Q: The target here is a CheY-type response regulator receiver domain from Pararhodospirillum photometricum, and the binder is a 63-residue minibinder. How does the starting design sit on it?
Target sequence: MHRSTLTLPLCLEALMAQILLVDDVRLVRATLAKFLASVGHEVAQTDSVAAALNHVESHPVHLVITDLWMPEADGRTLIRTLAQRRPRLPVIAITGGSPGITETDSLEVALAAGAVSVLMKPVTRQDLLGAVDQALCSVRESAAR
Starting binder: SPIVRVSMARIRRLYEEYRRRYGPNPRIDEIYWLLKGLAGEEDYVEMEEEDFEEFLRFLAQPQ

This is the structural model for those sequences.
């Protein structure tokens, strides 16, 4: 297995990030958390926008991953609120195609709200981990300036 | 909650039965593909019993 064909970015030397995972479905959260933990991240899990905001205010968080569509509030509200309150905290959105939102591209909606990237369902382990690495790298490069 | 091993054959049969009964559903499809990815080349996944019971409840009605 060839894990190191590329020069490692500077941010990968940090080894671990504290990630907040927001999704209303327990099995989805648990599975995504296992993928993230398999490479050394610490993962907190919440099932609502309100719980996510409370967590970010109470704990160190380096990255938020949120489903765009949740029962009590849409993920756009979470993304927009975090972009205003914590502009250097990257947020990755996860979304599936929705027939009910035919005129609005879910990707464009999430990016307009402030997400740094968007993962389309079904999310693979490789795509998840790649998006996480990219988001963490971008923050480290910005902080170094 | 105790950890259980659930065979991927059983998960696939449950998934296919749901699709047969209710048609494709993005939430159920997402869960299936995540579990398949979690199993990798194994013919089972390990999960908390409560998580599998939630999946069964999900499958019991249209989503």
């Amino acid at each position: 297995m060839h894990r190191s064909t590329l020069t490692l970015p500077l941010c990968l030397e940090a080894l671990m990030a504290q990630i907040l995972l927001v999704d209303d479905v327990r099995l989805v959260r648990a599975t995504l958390a296992k993928f993230l933990a398999s490479v050394g991240h610490e993962v907190a899990q919440t099932d609502s926008v309100a719980a996510a905001l409370n967590h970010v205010e109470s704990h160190p968080v380096h990255l938020v991953i949120t489903d765009l569509w949740m029962p009590e509030a849409d993920g756009r509200t979470l993304i927009r609120t975090l972009a205003q309150r914590r502009p250097r905290l990257p947020v990755i959105a996860i979304t599936g195609g929705s027939p009910g939102i035919t005129e609005t591209d879910s990707l464009e909606v999430a990016l307009a709200a402030g997400a740094v990237s968007v993962l389309m369902k079904p999310v693979t382990r490789q795509d998840l981990l790649g998006a996480v690495d990219q988001a963490l790298c971008s923050v480290r490069e910005s902080a170094a300036r | 909650s105790p950890i259980v091993r659930v065979s991927m054959a059983r998960i696939r049969r449950l998934y296919e039965e749901y699709r047969r009964r209710y048609g494709p559903n993005p939430r159920i499809d997402e869960i299936y593909w995540l579990l398949k990815g979690l199993a990798g080349e194994e013919d089972y996944v390990e999960m908390e019993e409560e998580d599998f019971e939630e999946f069964l409840r999900f499958l019991a009605q249209p989503q």

A: Its second helix lies along the target's first helix, with binder Leu34, Leu35 and Leu38 covering target Val28, Leu27, Thr31, Lys34 and Phe35. Binder Glu30 pairs with target Lys121. The third helix brings Glu50 and Asp51 to target Arg26, and Phe55 and Phe58 to Leu27 and Val25. In the second strand, the backbone of Glu46 hydrogen-bonds to target Lys34. Every structure and every binding effect discussed here is a prediction from computed models, not a measurement, and whether any of these designs really binds is unknown.

Q: Take helix 2 first. What does the swap Leu38 to Met do?

A: It is computed to be unfavorable. Leu38 rests on target Thr31, Lys34 and Phe35, whereas Met38 only grazes them, and binder Arg27 also loses its contact with Val25. Methionine's longer, more flexible chain may settle less well here. The starting design remains the incumbent.

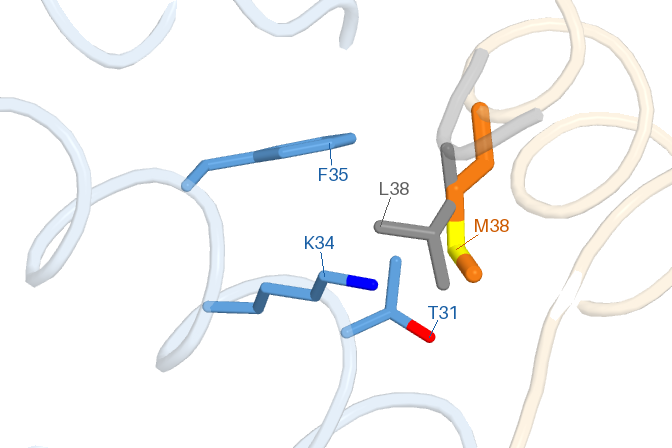
Leu38 to Met on the binder, with the old side chain gray, the new one orange, and target residues Thr31, Lys34 and Phe35 blue. Each close-up shows one of several predicted models, with close polar atoms joined by dashes; only those that persist from model to model count as bonds in the text.

Q: What about four swaps together: Pro2 to Arg in a loop, Glu30 to Tyr in helix 2, and Glu54 to Gln and Phe55 to Leu in helix 3?

A: This mutant scores below the incumbent, which stays. Pro2 has no lasting contact to lose, but Glu30 pairs with target Lys121, Glu54 lies on Arg26 and Phe55 covers Leu27. The mutant's modelled placement is too uncertain to show what replaces those contacts, and the four swaps can't be told apart.

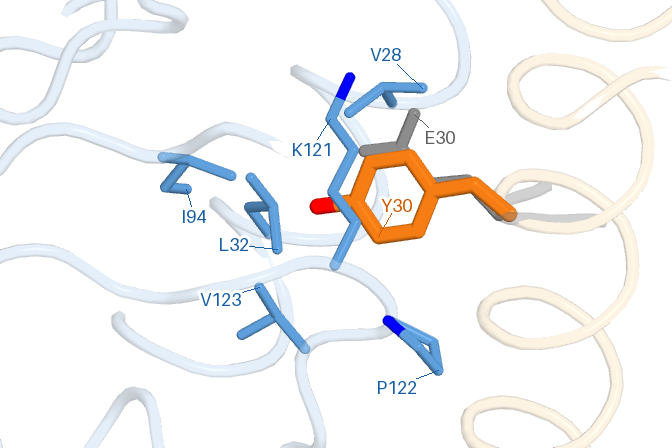
Glu30 to Tyr on the binder, near target residues Val28, Leu32, Ile94, Lys121, Pro122 and Val123.

Q: And Trp33 to Arg, also in helix 2?

A: Computed to be unfavorable, so the incumbent holds. Trp33 lies against target Pro122, and Arg33 still does, while binder Arg27 again loses Val25. One inference is that another positive charge is unwelcome so close to target Lys121.

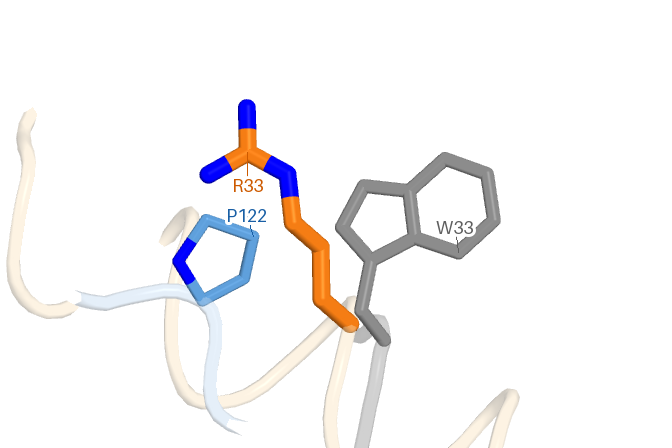
Trp33 to Arg on the binder, beside target Pro122.

Q: Helix 3 next: how does Glu54 to Lys fare?

A: It scores far below the incumbent, which is kept. Glu54 sits on target Arg26, and the model finds no dependable placement once lysine is there. Like charges probably repel: a positive side chain is being asked to sit beside a positive one.

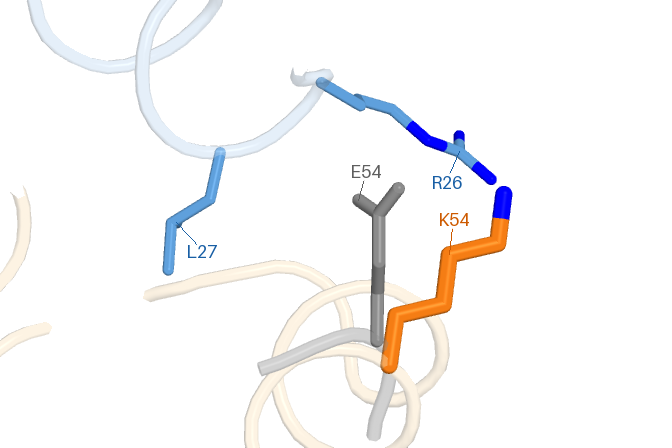
Glu54 to Lys on the binder, near target Arg26 and Leu27.

Q: Back to position 38. What if Leu38 becomes Ala?

A: The mutant scores level with the incumbent, and the swap isn't carried forward. Ala38 keeps Phe35 but gives up Thr31 and Lys34, as expected of a smaller side chain. Binder Met47 newly reaches target Leu27, which may offset the loss.

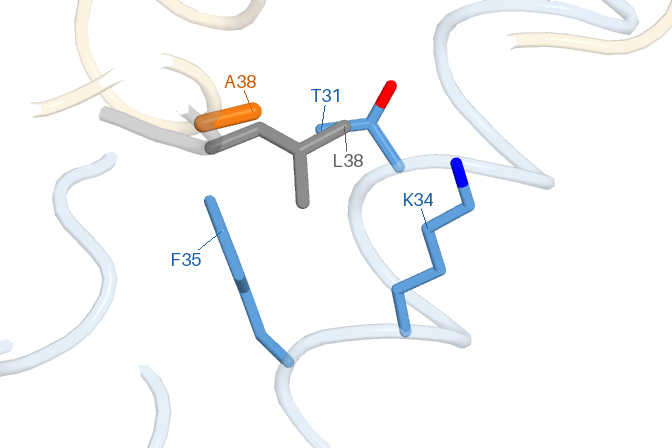
Leu38 to Ala on the binder, near target Thr31, Lys34 and Phe35.

Q: And Leu38 to Lys?

A: Strongly unfavorable by computation; the incumbent stays. Leucine's greasy contacts with Thr31, Lys34 and Phe35 have no reliable replacement in the model. A charged lysine next to target Lys34 is a likely source of repulsion.

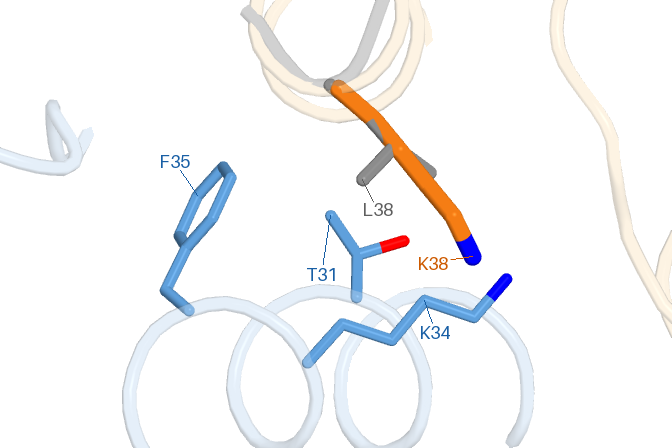
Leu38 to Lys, laid onto the earlier design's pose, near target Thr31, Lys34 and Phe35.

Q: In strand 2, what does Glu46 to Gln change?

A: Almost nothing: it scores about even, and the incumbent is retained. The hydrogen bond to target Lys34 comes from the binder's backbone, so it survives the new side chain. Leu38 loses its contact with Phe35, at no clear predicted cost.

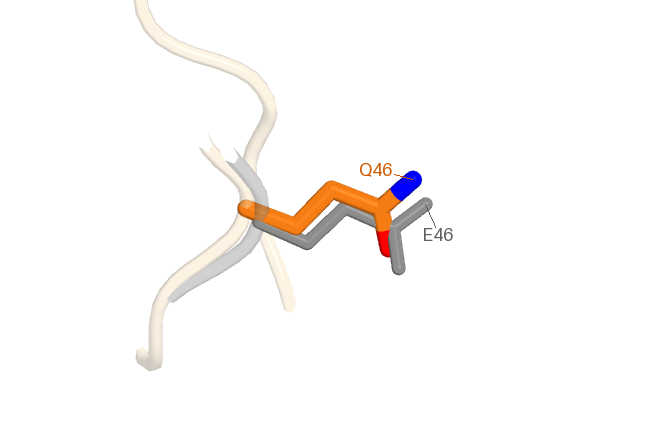
Glu46 to Gln on the binder, with no target residue close enough to be drawn.

Q: Now three swaps at once: Gly37 to Gln and Leu38 to Ala in helix 2, with Glu54 to Gln in helix 3.

A: Computed to be favorable, and this mutant becomes the incumbent. Gly37 merely brushes target Phe35, while the side chain of Gln37 hydrogen-bonds to the backbone of Val123 and Arg125 and lies on Thr124. Ala38 keeps Phe35, and Gln54 stays on Arg26. Leu38 to Ala alone was neutral, so the gain probably involves Gln37, Gln54 or both, but they aren't separated.

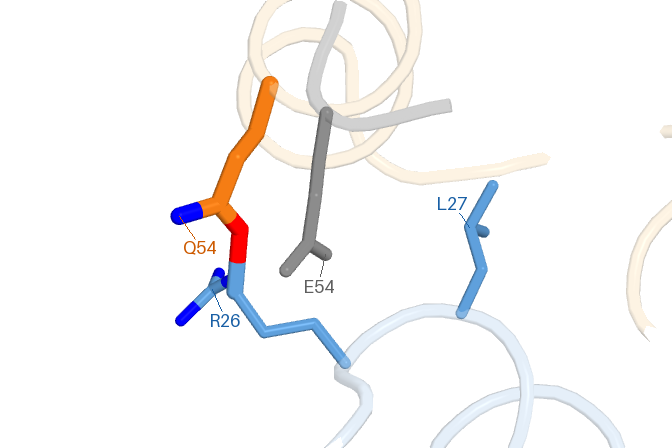
Glu54 to Gln on the binder, near target Arg26 and Leu27.

Q: On that design, what happens with Glu30 to Arg, Glu50 to Asp and Asp51 to Tyr?

A: The mutant scores far below the incumbent, which stands. Glu30 has a salt bridge with target Lys121 and Asp51 one with Arg26; Glu50 only skims Arg26. The new pose can't be trusted in detail. Arginine facing Lys121 should be repulsive, though the blame can't be assigned among three swaps.

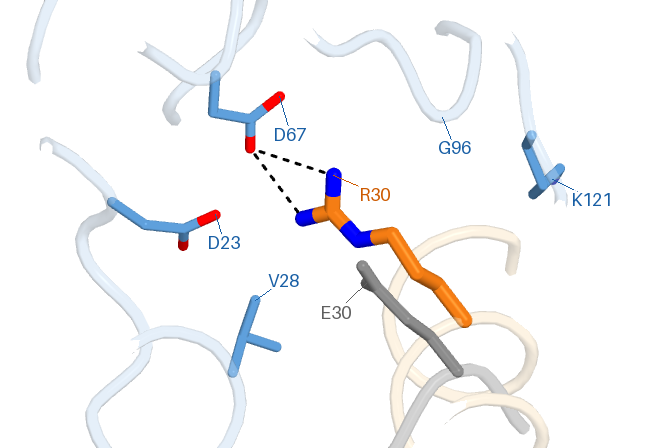
Glu30 to Arg on the binder, near target Asp23, Val28, Asp67, Gly96 and Lys121.

Q: And Trp33 to Ile, Gln37 to Tyr, Glu46 to Gln and Asp51 to Lys together?

A: Heavily unfavorable by computation, so nothing is carried forward. At stake are Trp33 on Pro122, the side-chain hydrogen bonds of Gln37 and the salt bridge from Asp51 to target Arg26. The model gives no clear view of the replacements. Glu46 to Gln was neutral alone, and Lys51 would put like charge near Arg26, but the others may matter too.

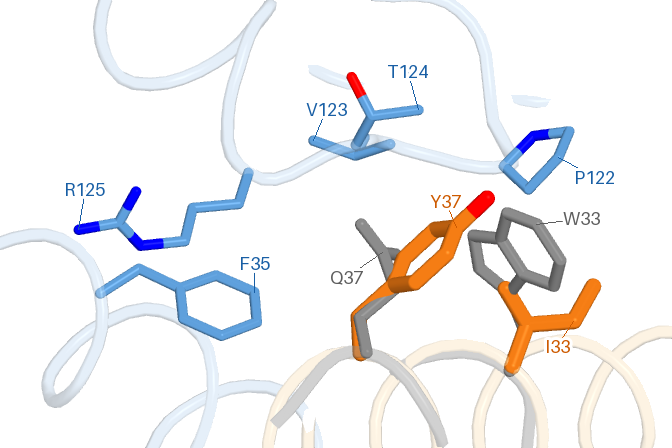
Gln37 to Tyr and Trp33 to Ile, laid onto the earlier design's pose, near target Phe35, Pro122, Val123, Thr124 and Arg125.

Q: What about Glu30 to Ile, Leu34 to Glu and Gln37 to Tyr, all in helix 2?

A: This one also scores far below, and the incumbent remains. Glu30 loses the charge that pairs with Lys121, and Leu34, which covers target Val28 and Thr31, turns acidic. Putting a charge in that greasy spot is a plausible problem, but the pose is unreliable and the swaps are not isolated.

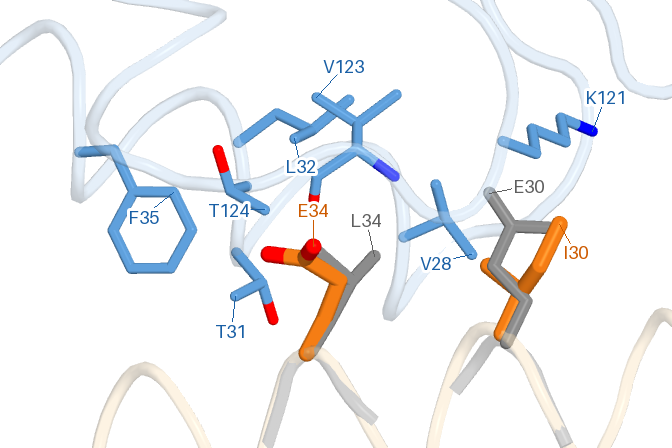
Glu30 to Ile and Leu34 to Glu, laid onto the earlier design's pose, near target Val28, Thr31, Leu32, Phe35, Lys121, Val123 and Thr124.

Q: Try milder changes: Glu30 to Asp, Glu46 to Ser, Asp51 to His and Phe55 to Leu.

A: Still far below the incumbent, which is kept. Asp30 touches Lys121 but loses the salt bridge and Val28, perhaps because it is shorter. Ser46 loses the backbone hydrogen bond to Lys34, and His51 keeps Arg26 and Leu27 without the salt bridge. Leu55 stays on Leu27. New contacts, including a hydrogen bond from Gln54 to the backbone of Leu27, don't make up for this in the prediction, and no single swap can be blamed.

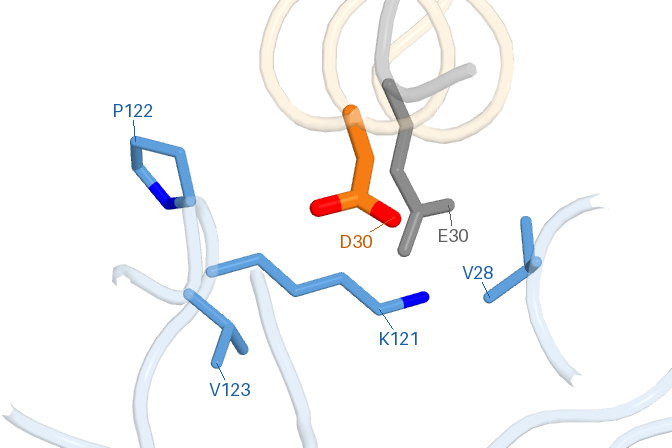
Glu30 to Asp on the binder, near target Val28, Lys121, Pro122 and Val123.

Q: At the start of helix 2, what does Arg27 to Lys do?

A: It is computed to be favorable, and the mutant is the new incumbent. The contacts don't say why: arginine and lysine alike only graze target Val25, and both are positively charged.

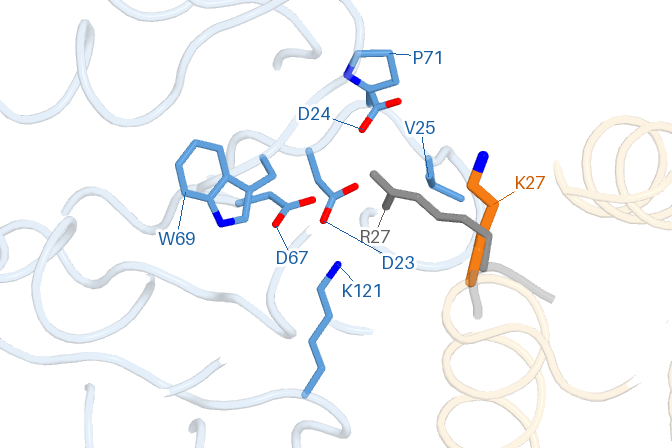
Arg27 to Lys on the binder, near target Asp23, Asp24, Val25, Asp67, Trp69, Pro71 and Lys121.

Q: Then Lys27 back to Arg, with Glu30 to Tyr and Phe55 to Leu?

A: It scores far below the incumbent, so Lys27 stays. Tyr30 keeps Val28 and Lys121 and adds Pro122, but gives up the salt bridge. Leu55 still meets Leu27, yet binder Met47 and Asp51 lose contacts there, and Asp51 also leaves Arg26. A smaller residue at 55 might loosen that side, though the trio leaves this open.

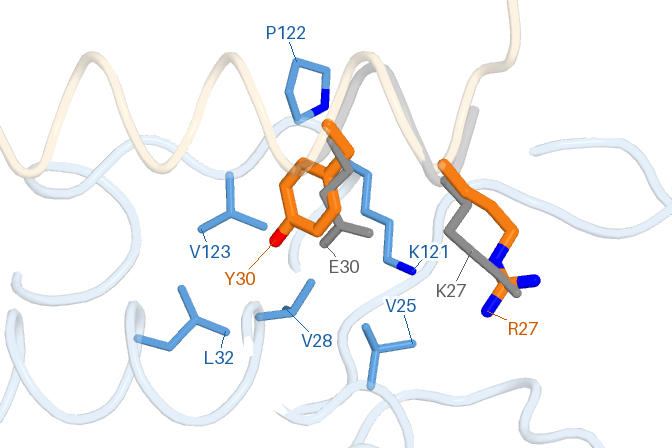
Glu30 to Tyr and Lys27 to Arg on the binder, near target Val25, Val28, Leu32, Lys121, Pro122 and Val123.

Q: And Glu30 to Asn, Gln37 to His, Phe55 to Leu and Phe58 to Tyr?

A: Markedly unfavorable in the computation; the incumbent stays. Asn30 keeps only Lys121, without the salt bridge, as fits an uncharged side chain. His37 keeps Thr124 but not the hydrogen bonds to the backbone of Val123 and Arg125. Leu55 and Tyr58 hold their predecessors' contacts with Leu27 and Val25. How much each swap costs is unknown.

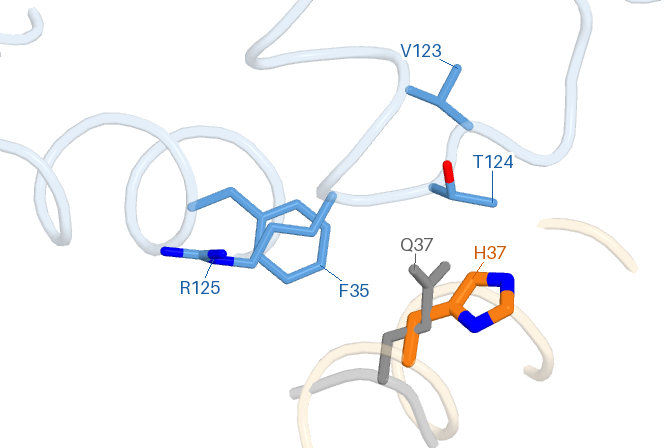
Gln37 to His on the binder, near target Phe35, Val123, Thr124 and Arg125.

Q: What of Asp29 to His, Glu30 to Tyr and Trp33 to Ser in helix 2, with Asp51 to Asn in helix 3?

A: The prediction is favorable, and this mutant takes over as the incumbent. Tyr30 trades the salt bridge for contact with Val28, Lys121, Pro122 and Val123; its broad aromatic ring may suit that surface. His29 and Ser33 only skim Pro122, where Trp33 had no lasting contact in the previous incumbent. Asn51 stays on Arg26 and Leu27 without its salt bridge. The credit belongs to the set.

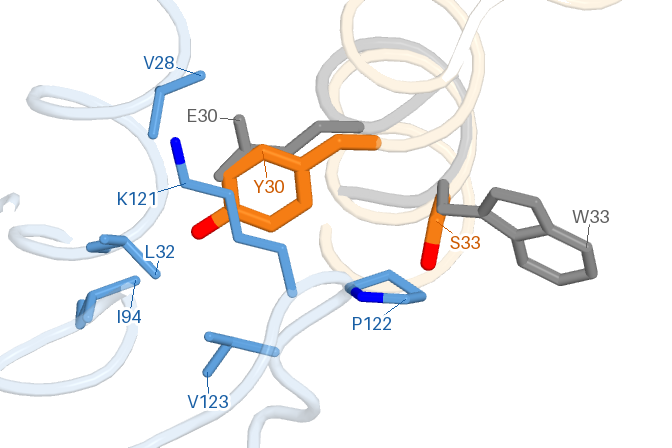
Glu30 to Tyr and Trp33 to Ser on the binder, near target Val28, Leu32, Ile94, Lys121, Pro122 and Val123.

Q: Next, Ser33 to Tyr, Leu34 to Ser and Leu35 to Val in helix 2, plus Met47 to Trp in strand 2?

A: That scores far below the incumbent, which stays. Leu34 covers Val28 and Thr31, while Leu35 and Met47 both cover Leu27; no trustworthy pose shows what follows. Small, polar serine is a poor match for leucine's greasy role, but the four changes are entangled.

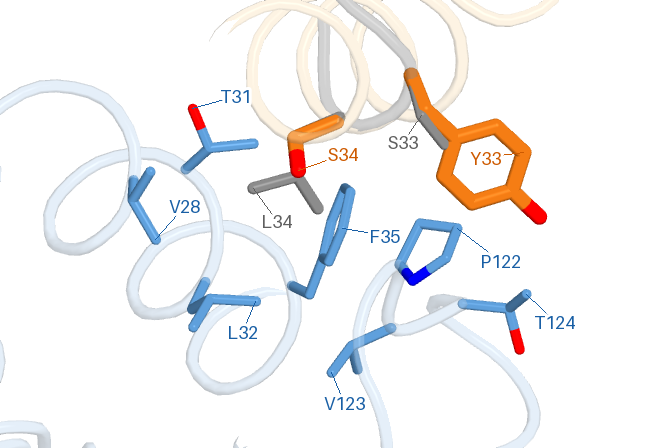
Leu34 to Ser and Ser33 to Tyr, laid onto the earlier design's pose, near target Val28, Thr31, Leu32, Phe35, Pro122, Val123 and Thr124.

Q: And Asn51 back to Asp, by itself?

A: No real change is predicted, and the incumbent keeps Asn51. Asp51 regains the salt bridge with target Arg26, and binder Ile31 regains Val25, yet the score barely moves. That charge pair seems to add little here.

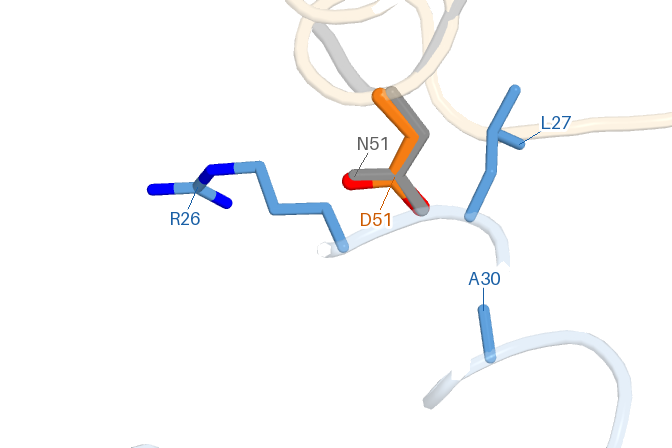
Asn51 to Asp on the binder, near target Arg26, Leu27 and Ala30.

Q: Which design comes out best, then?

A: The one carrying Lys27, His29, Tyr30, Ser33, Gln37, Ala38, Asn51 and Gln54. It is predicted to be far better than the starting design, with a confidently modelled interface.
Best design: SPIVRVSMARIRRLYEEYRRRYGPNPKIHYIYSLLKQAAGEEDYVEMEEENFEQFLRFLAQPQ

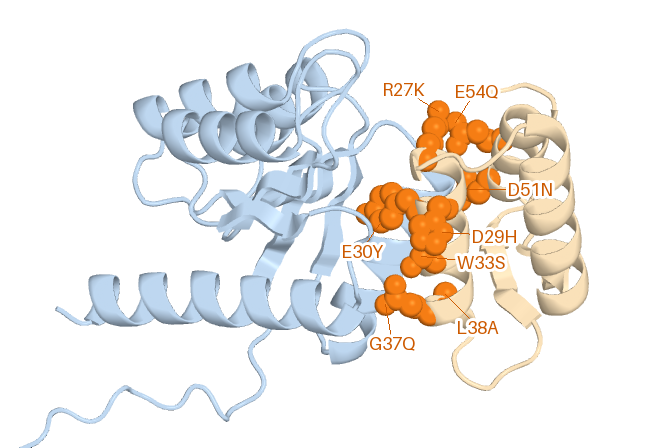
The whole final complex, target pale blue and binder pale orange, with the side chains that differ from the start shown as orange spheres.

Q: What does this target want from a binder?

A: The predictions favor a greasy core on helix 2: Leu34 over target Val28 and Thr31, with Ile31 and Leu35 on Leu27. Polar or smaller replacements at 34 and 35 appear only in losing combinations. Position 38 tolerates leucine or alanine, but methionine is worse and lysine much worse.

Around target Lys121 to Arg125, Tyr30 and Gln37 look well suited, one offering a broad aromatic surface and the other side-chain hydrogen bonds to the backbone. Both arrived in winning sets, and Tyr30 also appears in losing ones, so their own shares are uncertain. Lysine is preferred to arginine at 27, for no visible reason, and arginine at 33 is best avoided.

Near target Arg26, glutamate or glutamine can make contact from position 54, but lysine is strongly disfavored. Glu50 supplies a salt bridge, while at 51 asparagine does as well as aspartate. Phe55 and Phe58 are worth keeping over Leu27 and Val25: leucine at 55 occurs only in losing sets, though never alone. Met47 adds cover on Leu27. At 46, what counts is probably the backbone hydrogen bond to Lys34, since glutamine matches glutamate there.